An antibody Fv against a Leuconostoc helix-turn-helix protein

The target is a helix-turn-helix domain-containing protein from Leuconostoc, or one domain of it: MSTYKVIDNEMARSLLIKRRQQSMTLADMAKETNVTRDILSQIERGKKQVVQARVFGSLATWLESEERS

The starting Fv is: VH: EVQLVQSGAEVKKPGSSVKVSCKASGGTISNFLISWVRQAPGQGLEWMGGIILILGTINYAQKFQGRVTITADESTSTAYMELSSLRSEDTAVYYCARVRKYSYIGSNSWGQGTLVTVSS VL: NFMLTQPHSVSESPGKTVTISCTRSSGSNIGGNVYWYQQRPGSAPTTVIYRDTNRASGVPDRFSGSIDSSSNSASLTISGLKTEDEADYYCQSYDSSIKYSVFGGGTKLTVL

This is the structural model for those sequences.
């Protein structure tokens, strides 16, 4: 049994900007978050907002983690 | 573990401005909500506004609209709150907080507070 | 926007359980972004509960948060009450739809 969470436009934009500022590809971010590159692309483009709670949690943790150096 | 270190206490005259700083030691601010909250003597907590630097978004409580300016500098991991046209009722301890909006892991961090006294 | 109403004070004996309510006056349902803070005299607030039900690091299991959607309220429950729990407790809600945050008026907990 799984629950779903909504990634709003503000969160999706924050994810995109943070990825770009760290000079990461979608593949790099997929490796760090354990979320497929395709799902990440859809999220960043606003084409997917409803995600499984595990995906939301992984991206929320990544977004609100301390940056490396 | 991040610590928020605020600038020291200030004594101000009515009509002047104050700018309080909030530096994140051991962490970053750009990807978090940085909130400013004040507490007048013997009173409760009052939200003033907040900034999400990575988005460039700033929101102010209606009560302070026009008198408060919130900014941040990513290169120094420092947020600022400036309150203008000070009155005696602005005497309060001013806090910053770094807010985790989305994560289920971890908690918010609070600065130690900055006492601003407005007196003639 | 909206108001959060807390009881002004509550008191209870050591070892007992106390519940502090936080009711949203209007608008969208509470929930999703409720925080509880503890503040002792002369100190900055510290987070006890974040995002409705999650205990902050180092907070004992006897602290719990809950949401009651039917009454549009949040609750902080402290079981096994200890004298060190005597403090002011604030709820806060951030409403992401209007990008505005509100604190409750605070509740003074006295442990007899």
């Amino acid at each position: 049994m799984s629950t779903y969470k909504v990634i709003d436009n503000e969160m999706a934009r924050s994810l995109l900007i943070k990825r770009r500022q760290q000079s990461m590809t979608l593949a790099d971010m997929a490796k760090e978050t354990n979320v497929t590159r395709d799902i990440l692309s859809q999220i960043e483009r606003g084409k997917k907002q409803v995600v499984q709670a595990r995906v939301f949690g992984s991206l929320a943790t990544w977004l609100e983690s301390e940056e490396r150096s | 573990e991040v610590q928020l270190v605020q600038s020291g206490a200030e004594v101000k005259k009515p009509g002047s401005s104050v700018k309080v700083s909030c530096k994140a030691s051991g962490g970053t601010i750009s990807n978090f909500l940085i909130s400013w909250v004040r507490q007048a003597p013997g009173q409760g907590l009052e939200w003033m506004g907040g900034i999400i630097l990575i988005l460039g978004t700033i929101n102010y409580a209606q009560k302070f609209q026009g008198r408060v300016t919130i900014t941040a500098d990513e290169s120094t991991s420092t947020a600022y709150m400036e309150l203008s046209s000070l009155r005696s009722e602005d005497t309060a301890v001013y806090y910053c907080a770094r807010v985790r909006k989305y994560s289920y892991i971890g908690s918010n961090s609070w600065g130690q507070g900055t006492l601003v006294t407005v007196s003639s | 926007n909206f108001m959060l109403t807390q009881p002004h004070s509550v008191s209870e004996s050591p070892g007992k359980t106390v519940t502090i309510s936080c009711t949203r006056s209007s608008g969208s349902n509470i929930g999703g972004n409720v925080y509880w803070y503890q503040q002792r005299p002369g100190s900055a607030p510290t987070t006890v509960i974040y995002r409705d039900t999650n205990r902050a690091s180092g907070v004992p299991d006897r602290f719990s948060g809950s949401i009651d959607s039917s009454s549009n309220s949040a609750s902080l429950t402290i079981s096994g009450l200890k004298t060190e729990d005597e403090a002011d407790y604030y709820c806060q809600s951030y409403d992401s739809s209007i990008k505005y945050s509100v604190f409750g008026g605070g509740t003074k907990l006295t442990v007899l």

Numbering runs sequentially along each chain. Binder residues are marked heavy or light; unmarked residues are the target's. All structures and binding changes here are computed, and none has been checked by measurement.

The site spans two helical stretches, around Glu10 to Lys18 and Phe56 to Glu64, and neighbouring loops. Heavy CDR-H2 lies against the first, CDR-H1 meets Leu63, Glu64 and Glu66, and CDR-H3 reaches both stretches. Each variant is made from the template, the best design so far.

1. Serine goes in place of heavy Thr28, phenylalanine of heavy Leu55 and asparagine of light Lys99. The threonine's backbone hydrogen-bonds to Glu66, the leucine rests on Glu10, Arg13 and Ser14, and the lysine pairs with Glu10. Predicted affinity falls, and the template stays. The variant cannot be placed reliably on the target, and no single replacement can be blamed.

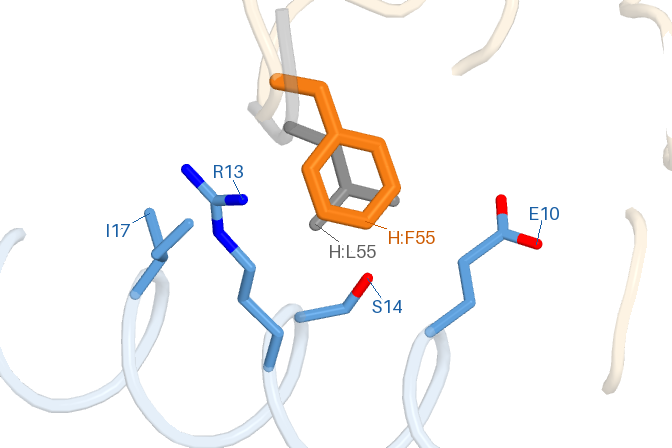
Phenylalanine (orange) in place of heavy Leu55 (gray), with the target's Glu10, Arg13, Ser14 and Ile17 in blue. Here and below, any dashes link polar atoms that lie close in one sampled model; the text counts only contacts that most of the models share.

2. Serine goes in place of heavy Asn31, which touches Leu63 and hydrogen-bonds to its backbone, and arginine in place of light Tyr94, which has no steady contact. The pair is predicted to weaken binding. The modelled complex is too uncertain to say why.

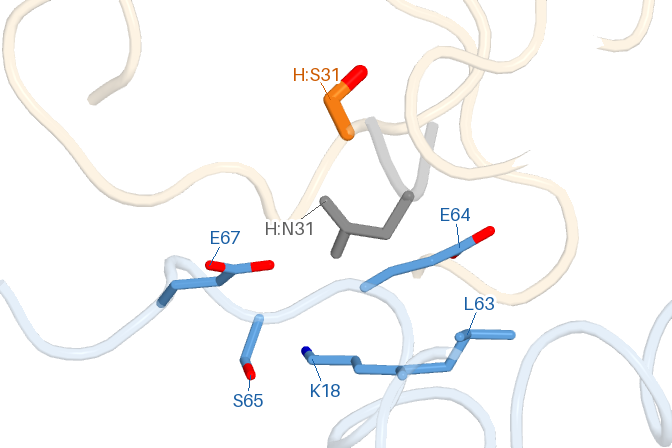
Serine in place of heavy Asn31, overlaid on the template's pose near Lys18, Leu63 and Glu64.

3. Threonine goes in place of heavy Tyr102, which nestles among Met11, Phe56, Ala60, Leu63 and Glu64. I expect weaker binding. No dependable pose emerges; threonine is probably too short to fill this largely hydrophobic patch.

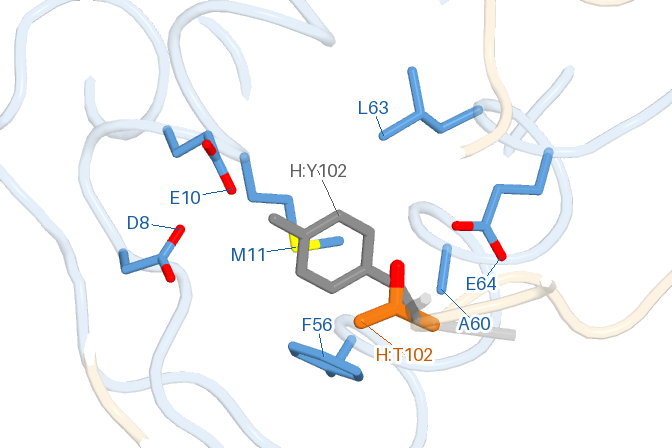
Threonine in place of heavy Tyr102, overlaid on the template's pose near Met11, Phe56, Ala60 and Leu63.

4. Isoleucine goes in place of heavy Leu55, on the first helix, and leucine in place of heavy Arg100, which bonds to the Glu64 backbone and pairs with Glu66. The modelled hold is looser than the template's. With the docking uncertain, either replacement could be responsible.

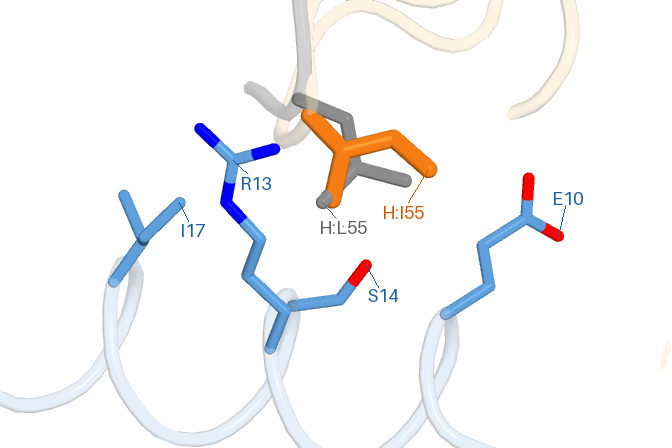
Isoleucine in place of heavy Leu55, overlaid on the template's pose near Glu10, Arg13 and Ser14.

5. Aspartate goes in place of heavy Tyr104, which lies against Lys5 and hydrogen-bonds to it. Predicted affinity rises, and this becomes the template. The aspartate has no steady partner, but heavy Arg100 now leans on Glu64, and heavy Ile105 on Thr61 and Ser65. Removing the ring may let the loop settle against the second helix.

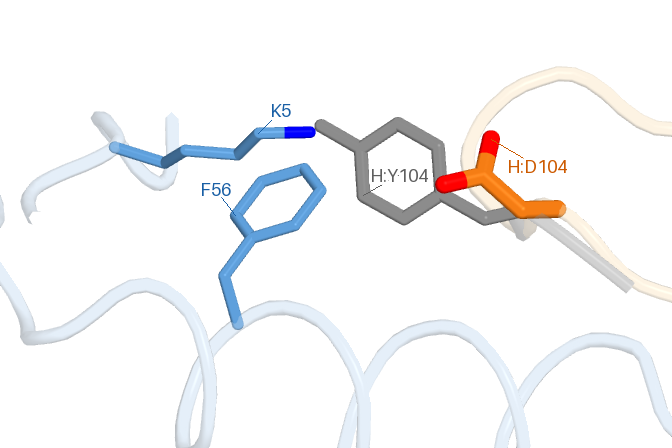
Aspartate in place of heavy Tyr104, with Lys5 and Phe56.

6. Glutamate goes in place of heavy Ser103, which touches Ala60 and hydrogen-bonds to Glu64 through both backbone and side chain. This is predicted to weaken binding. The glutamate bonds to Thr61, and heavy Asp104 pairs with Lys5, but the packing just gained is lost. Repulsion from nearby Glu64 is a likely cause.

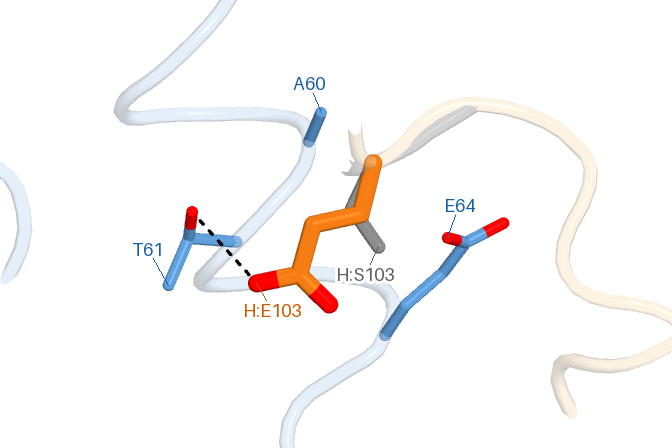
Glutamate in place of heavy Ser103, with Ala60, Thr61 and Glu64.

7. Lysine goes in place of heavy Leu55, which covers Glu10, Arg13 and Ser14. The expectation is much weaker binding. There is no trustworthy pose, but a charged tip probably suits this packing site poorly, particularly beside Arg13.

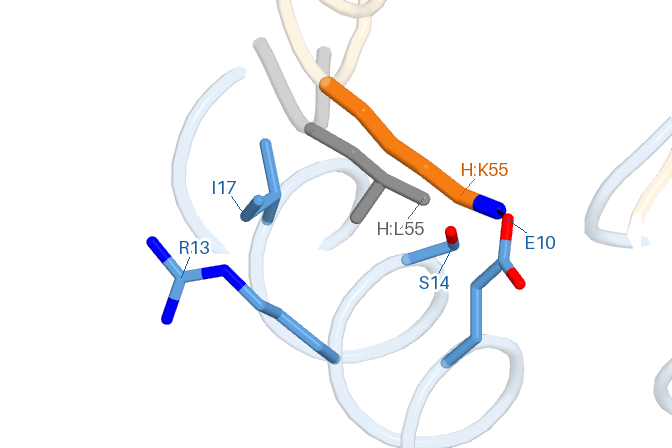
Lysine in place of heavy Leu55, with Glu10, Arg13 and Ser14.

8. Leucine goes in place of heavy Lys101, asparagine of heavy Ser103 and tyrosine of heavy Asp104. The lysine pairs with Glu10, both it and the serine bond to Glu64, and the aspartate is free. The computed hold is far looser, with no clear pose. Undoing variant 5 and crowding Glu64 could both contribute.

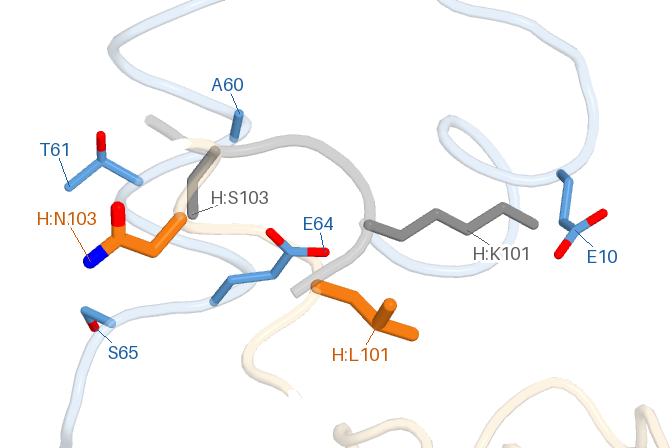
Asparagine in place of heavy Ser103 and leucine of heavy Lys101, overlaid on the template's pose near Glu10 and Glu64.

9. Arginine goes in place of heavy Gly26, aspartate of heavy Asn31 and methionine of heavy Phe32. The glycine has no steady contact, the asparagine bonds to the Leu63 backbone, and the ring rests on Glu64. Predicted affinity drops. Arginine only grazes Glu67, aspartate touches Leu63 without the bond, and methionine finds no partner; either loss might matter.

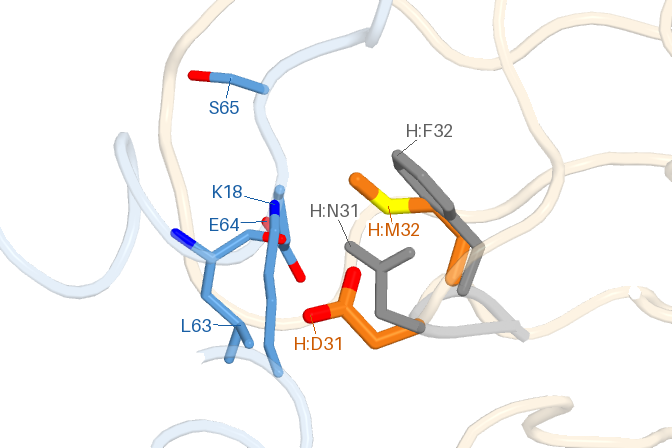
Aspartate in place of heavy Asn31 and methionine of heavy Phe32, with Leu63 and Glu64.

10. Valine goes in place of the unengaged heavy Gly26, arginine of heavy Phe32 and aspartate of heavy Ser103, the last two positions both contacting Glu64. Together they are predicted to weaken binding greatly. The pose is unresolved, though an acid beside Glu64 is again a suspect.

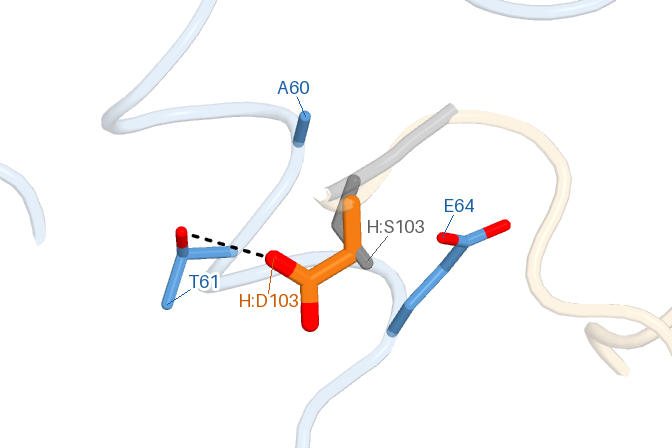
Aspartate in place of heavy Ser103, with Ala60, Thr61 and Glu64.

11. Arginine goes in place of heavy Ile54, which sits against Ile17, Lys18 and Gln21. I expect binding to weaken. The arginine bonds to Gln21 and pairs with Glu67, but heavy Arg100 loses its Glu66 salt bridge and heavy Ser103 a bond to Glu64. The gains, here and elsewhere, apparently fail to repay the disturbance to CDR-H3.

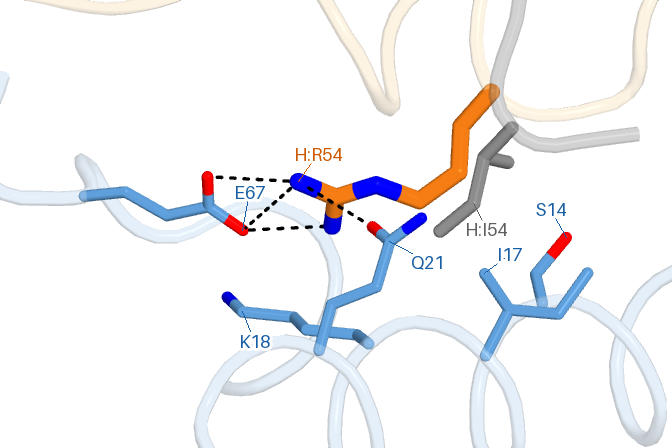
Arginine in place of heavy Ile54, with Ile17, Gln21 and Glu67.

12. Phenylalanine goes in place of heavy Leu55, this time alone, over Glu10, Arg13 and Ser14. The modelled hold is much looser. No reliable complex forms in the calculation; the ring may be too bulky for this helix face.

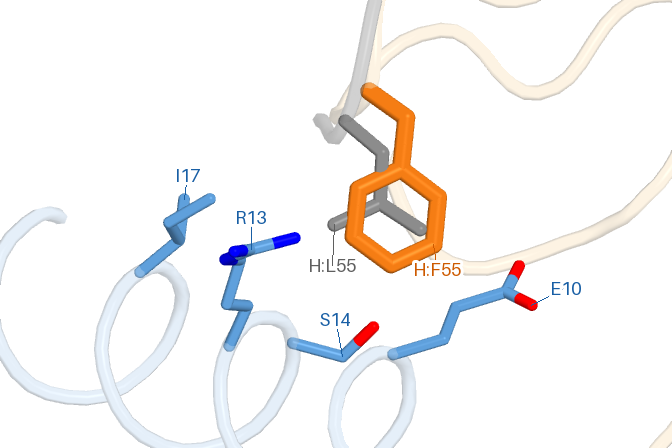
Phenylalanine in place of heavy Leu55, with Glu10, Arg13 and Ser14.

13. Tyrosine goes in place of heavy Asn31, the partner of the Leu63 backbone. Predicted affinity is about level, so the template stays. Tyrosine touches Lys18 and Leu63 and bonds to Gln21, but the bond to Leu63 and some packing elsewhere disappear, plausibly an even trade.

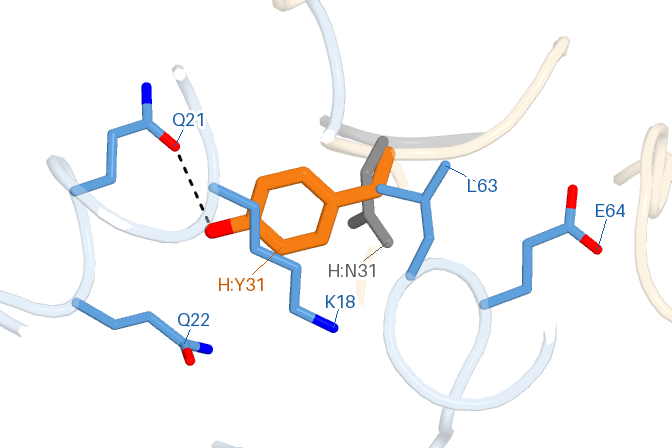
Tyrosine in place of heavy Asn31, with Lys18, Gln21 and Leu63.

14. Leucine goes in place of heavy Ile105, which lies on Thr61 and Ser65. This is predicted to strengthen binding and is carried forward. Leucine meets Thr61 and Glu64; branching farther from the backbone probably fits the helix better.

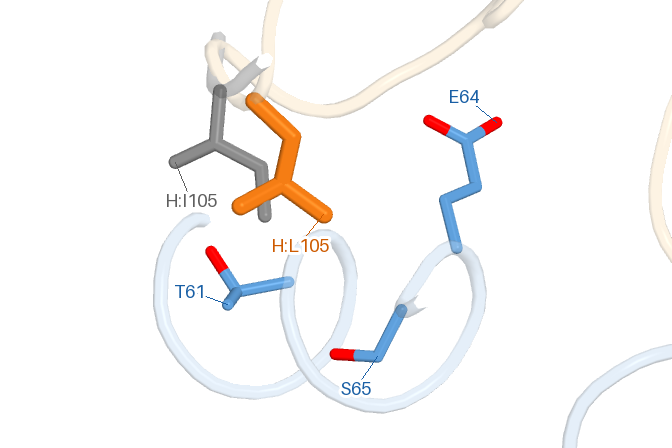
Leucine in place of heavy Ile105, with Thr61, Glu64 and Ser65.

15. Lysine goes in place of heavy Gly27, arginine of heavy Leu55 and histidine of heavy Arg98. The glycine brushes Glu66, the leucine covers the first helix, and the old arginine pairs with Glu66. Weaker binding is expected. The lysine touches Glu66, and the new arginine pairs with Glu10 but lies near the like-charged Arg13. That repulsion may contribute, as may the loss of Glu66's salt bridges to heavy Arg98 and heavy Arg100.

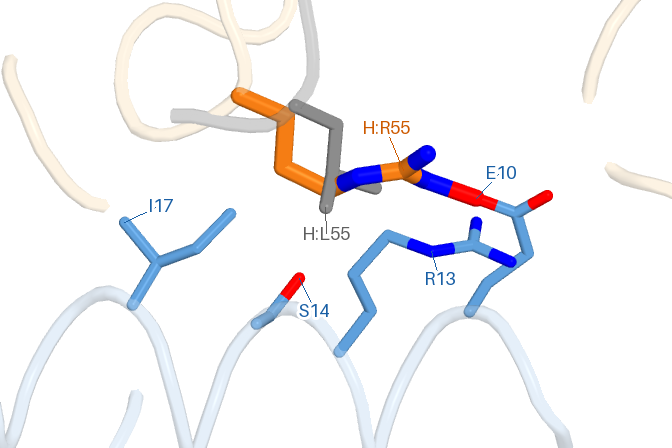
Arginine in place of heavy Leu55, with Glu10, Arg13 and Ser14.

16. Leucines go in place of heavy Thr57, which has no steady contact, and heavy Lys101, which pairs with Glu10 and bonds through its backbone to Glu64. The computed hold is tighter, and both join the template. Heavy Leu57 just reaches Glu10, and heavy Leu101 keeps the backbone bond. Glu10 loses its salt bridges, including that to light Lys99, so they seem dispensable, but the contacts do not explain the gain.

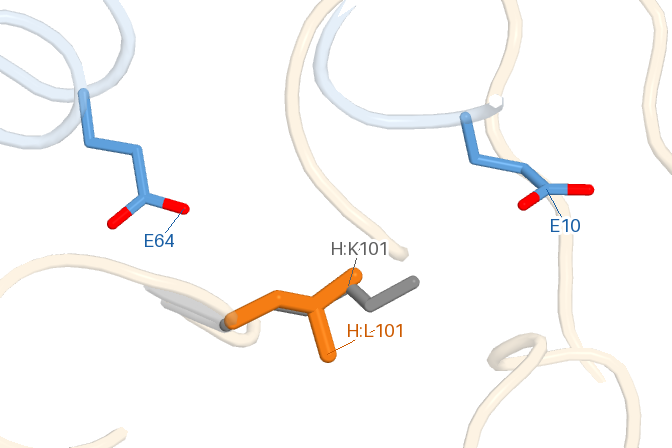
Leucine in place of heavy Lys101, with Glu10 and Glu64.

17. Isoleucine goes in place of heavy Leu105, now lying across Thr61, Glu64 and Ser65. Predicted affinity declines. Isoleucine only skims Thr61, and heavy Tyr102 loses a bond to the Met11 backbone, supporting the shape preference inferred from variant 14.

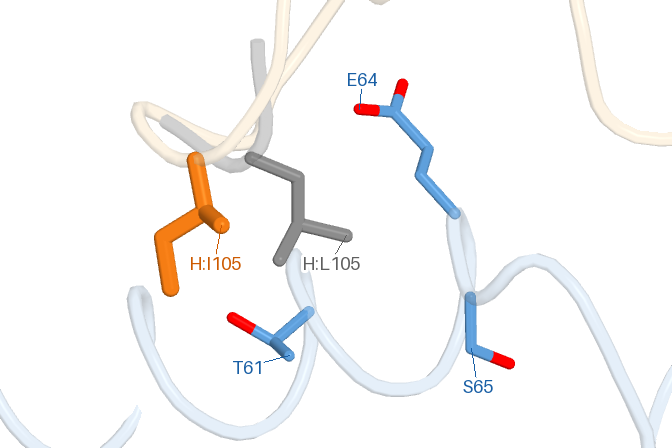
Isoleucine in place of heavy Leu105, with Thr61, Glu64 and Ser65.

18. Serine goes in place of heavy Asn31, proline of heavy Leu53 and tyrosine of heavy Arg100. The asparagine bonds to Leu63, the leucine has no steady contact, and the arginine engages Glu64 and Glu66. The set is predicted to strengthen binding and is kept. Serine retains the bond and packs against Leu63, proline stays clear, and tyrosine rests on Glu64 without the arginine's polar links. Heavy Thr28 regains its bond to Glu66 and heavy Ile54 reaches Ser14. Closer overall seating may be the reason, though no replacement can be credited alone.

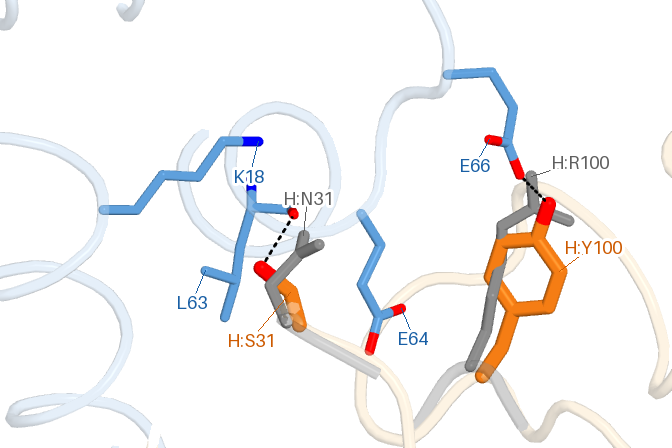
Serine in place of heavy Asn31 and tyrosine of heavy Arg100, with Leu63, Glu64 and Glu66.

Variant 18 is the best design, with a confidently modelled interface and far better predicted binding than the start. Its replacements, all heavy, are Ser31, Pro53, Leu57, Tyr100, Leu101, Asp104 and Leu105: VH: EVQLVQSGAEVKKPGSSVKVSCKASGGTISSFLISWVRQAPGQGLEWMGGIIPILGLINYAQKFQGRVTITADESTSTAYMELSSLRSEDTAVYYCARVYLYSDLGSNSWGQGTLVTVSS VL: NFMLTQPHSVSESPGKTVTISCTRSSGSNIGGNVYWYQQRPGSAPTTVIYRDTNRASGVPDRFSGSIDSSSNSASLTISGLKTEDEADYYCQSYDSSIKYSVFGGGTKLTVL

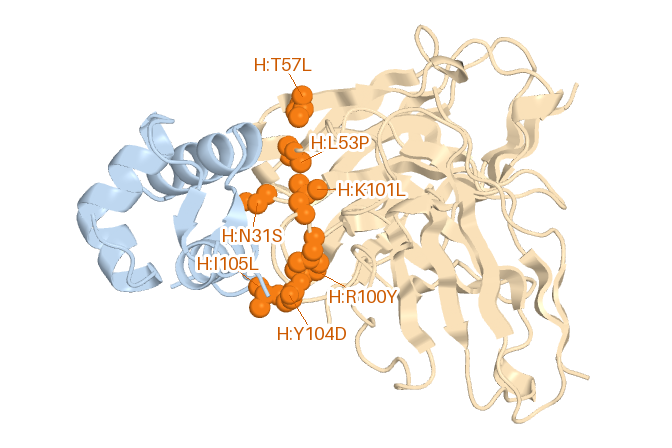
The whole final complex, target pale blue and binder pale orange, with side chains that differ from the start as orange spheres.

The predictions favor a CDR-H3 wrapped around Glu64, with backbone hydrogen bonds from heavy positions 101 to 103. They favor heavy Tyr102 in the hydrophobic patch, a small neutral serine at heavy 103, aspartate over tyrosine at heavy 104, and leucine over isoleucine at heavy 105. On the first helix they prefer the aliphatic heavy Ile54 and heavy Leu55. At the edge, the best design keeps heavy Phe32 on Glu64, heavy Arg98 paired with Glu66, and a hydrogen bond from heavy 31 to the Leu63 backbone.

They argue against a ring or positive charge at heavy 55, arginine at heavy 54, a short side chain at heavy 102 and an acid at heavy 103. Extra salt bridges are a poor guide here: predicted binding seems to follow the fit against the two helices more closely.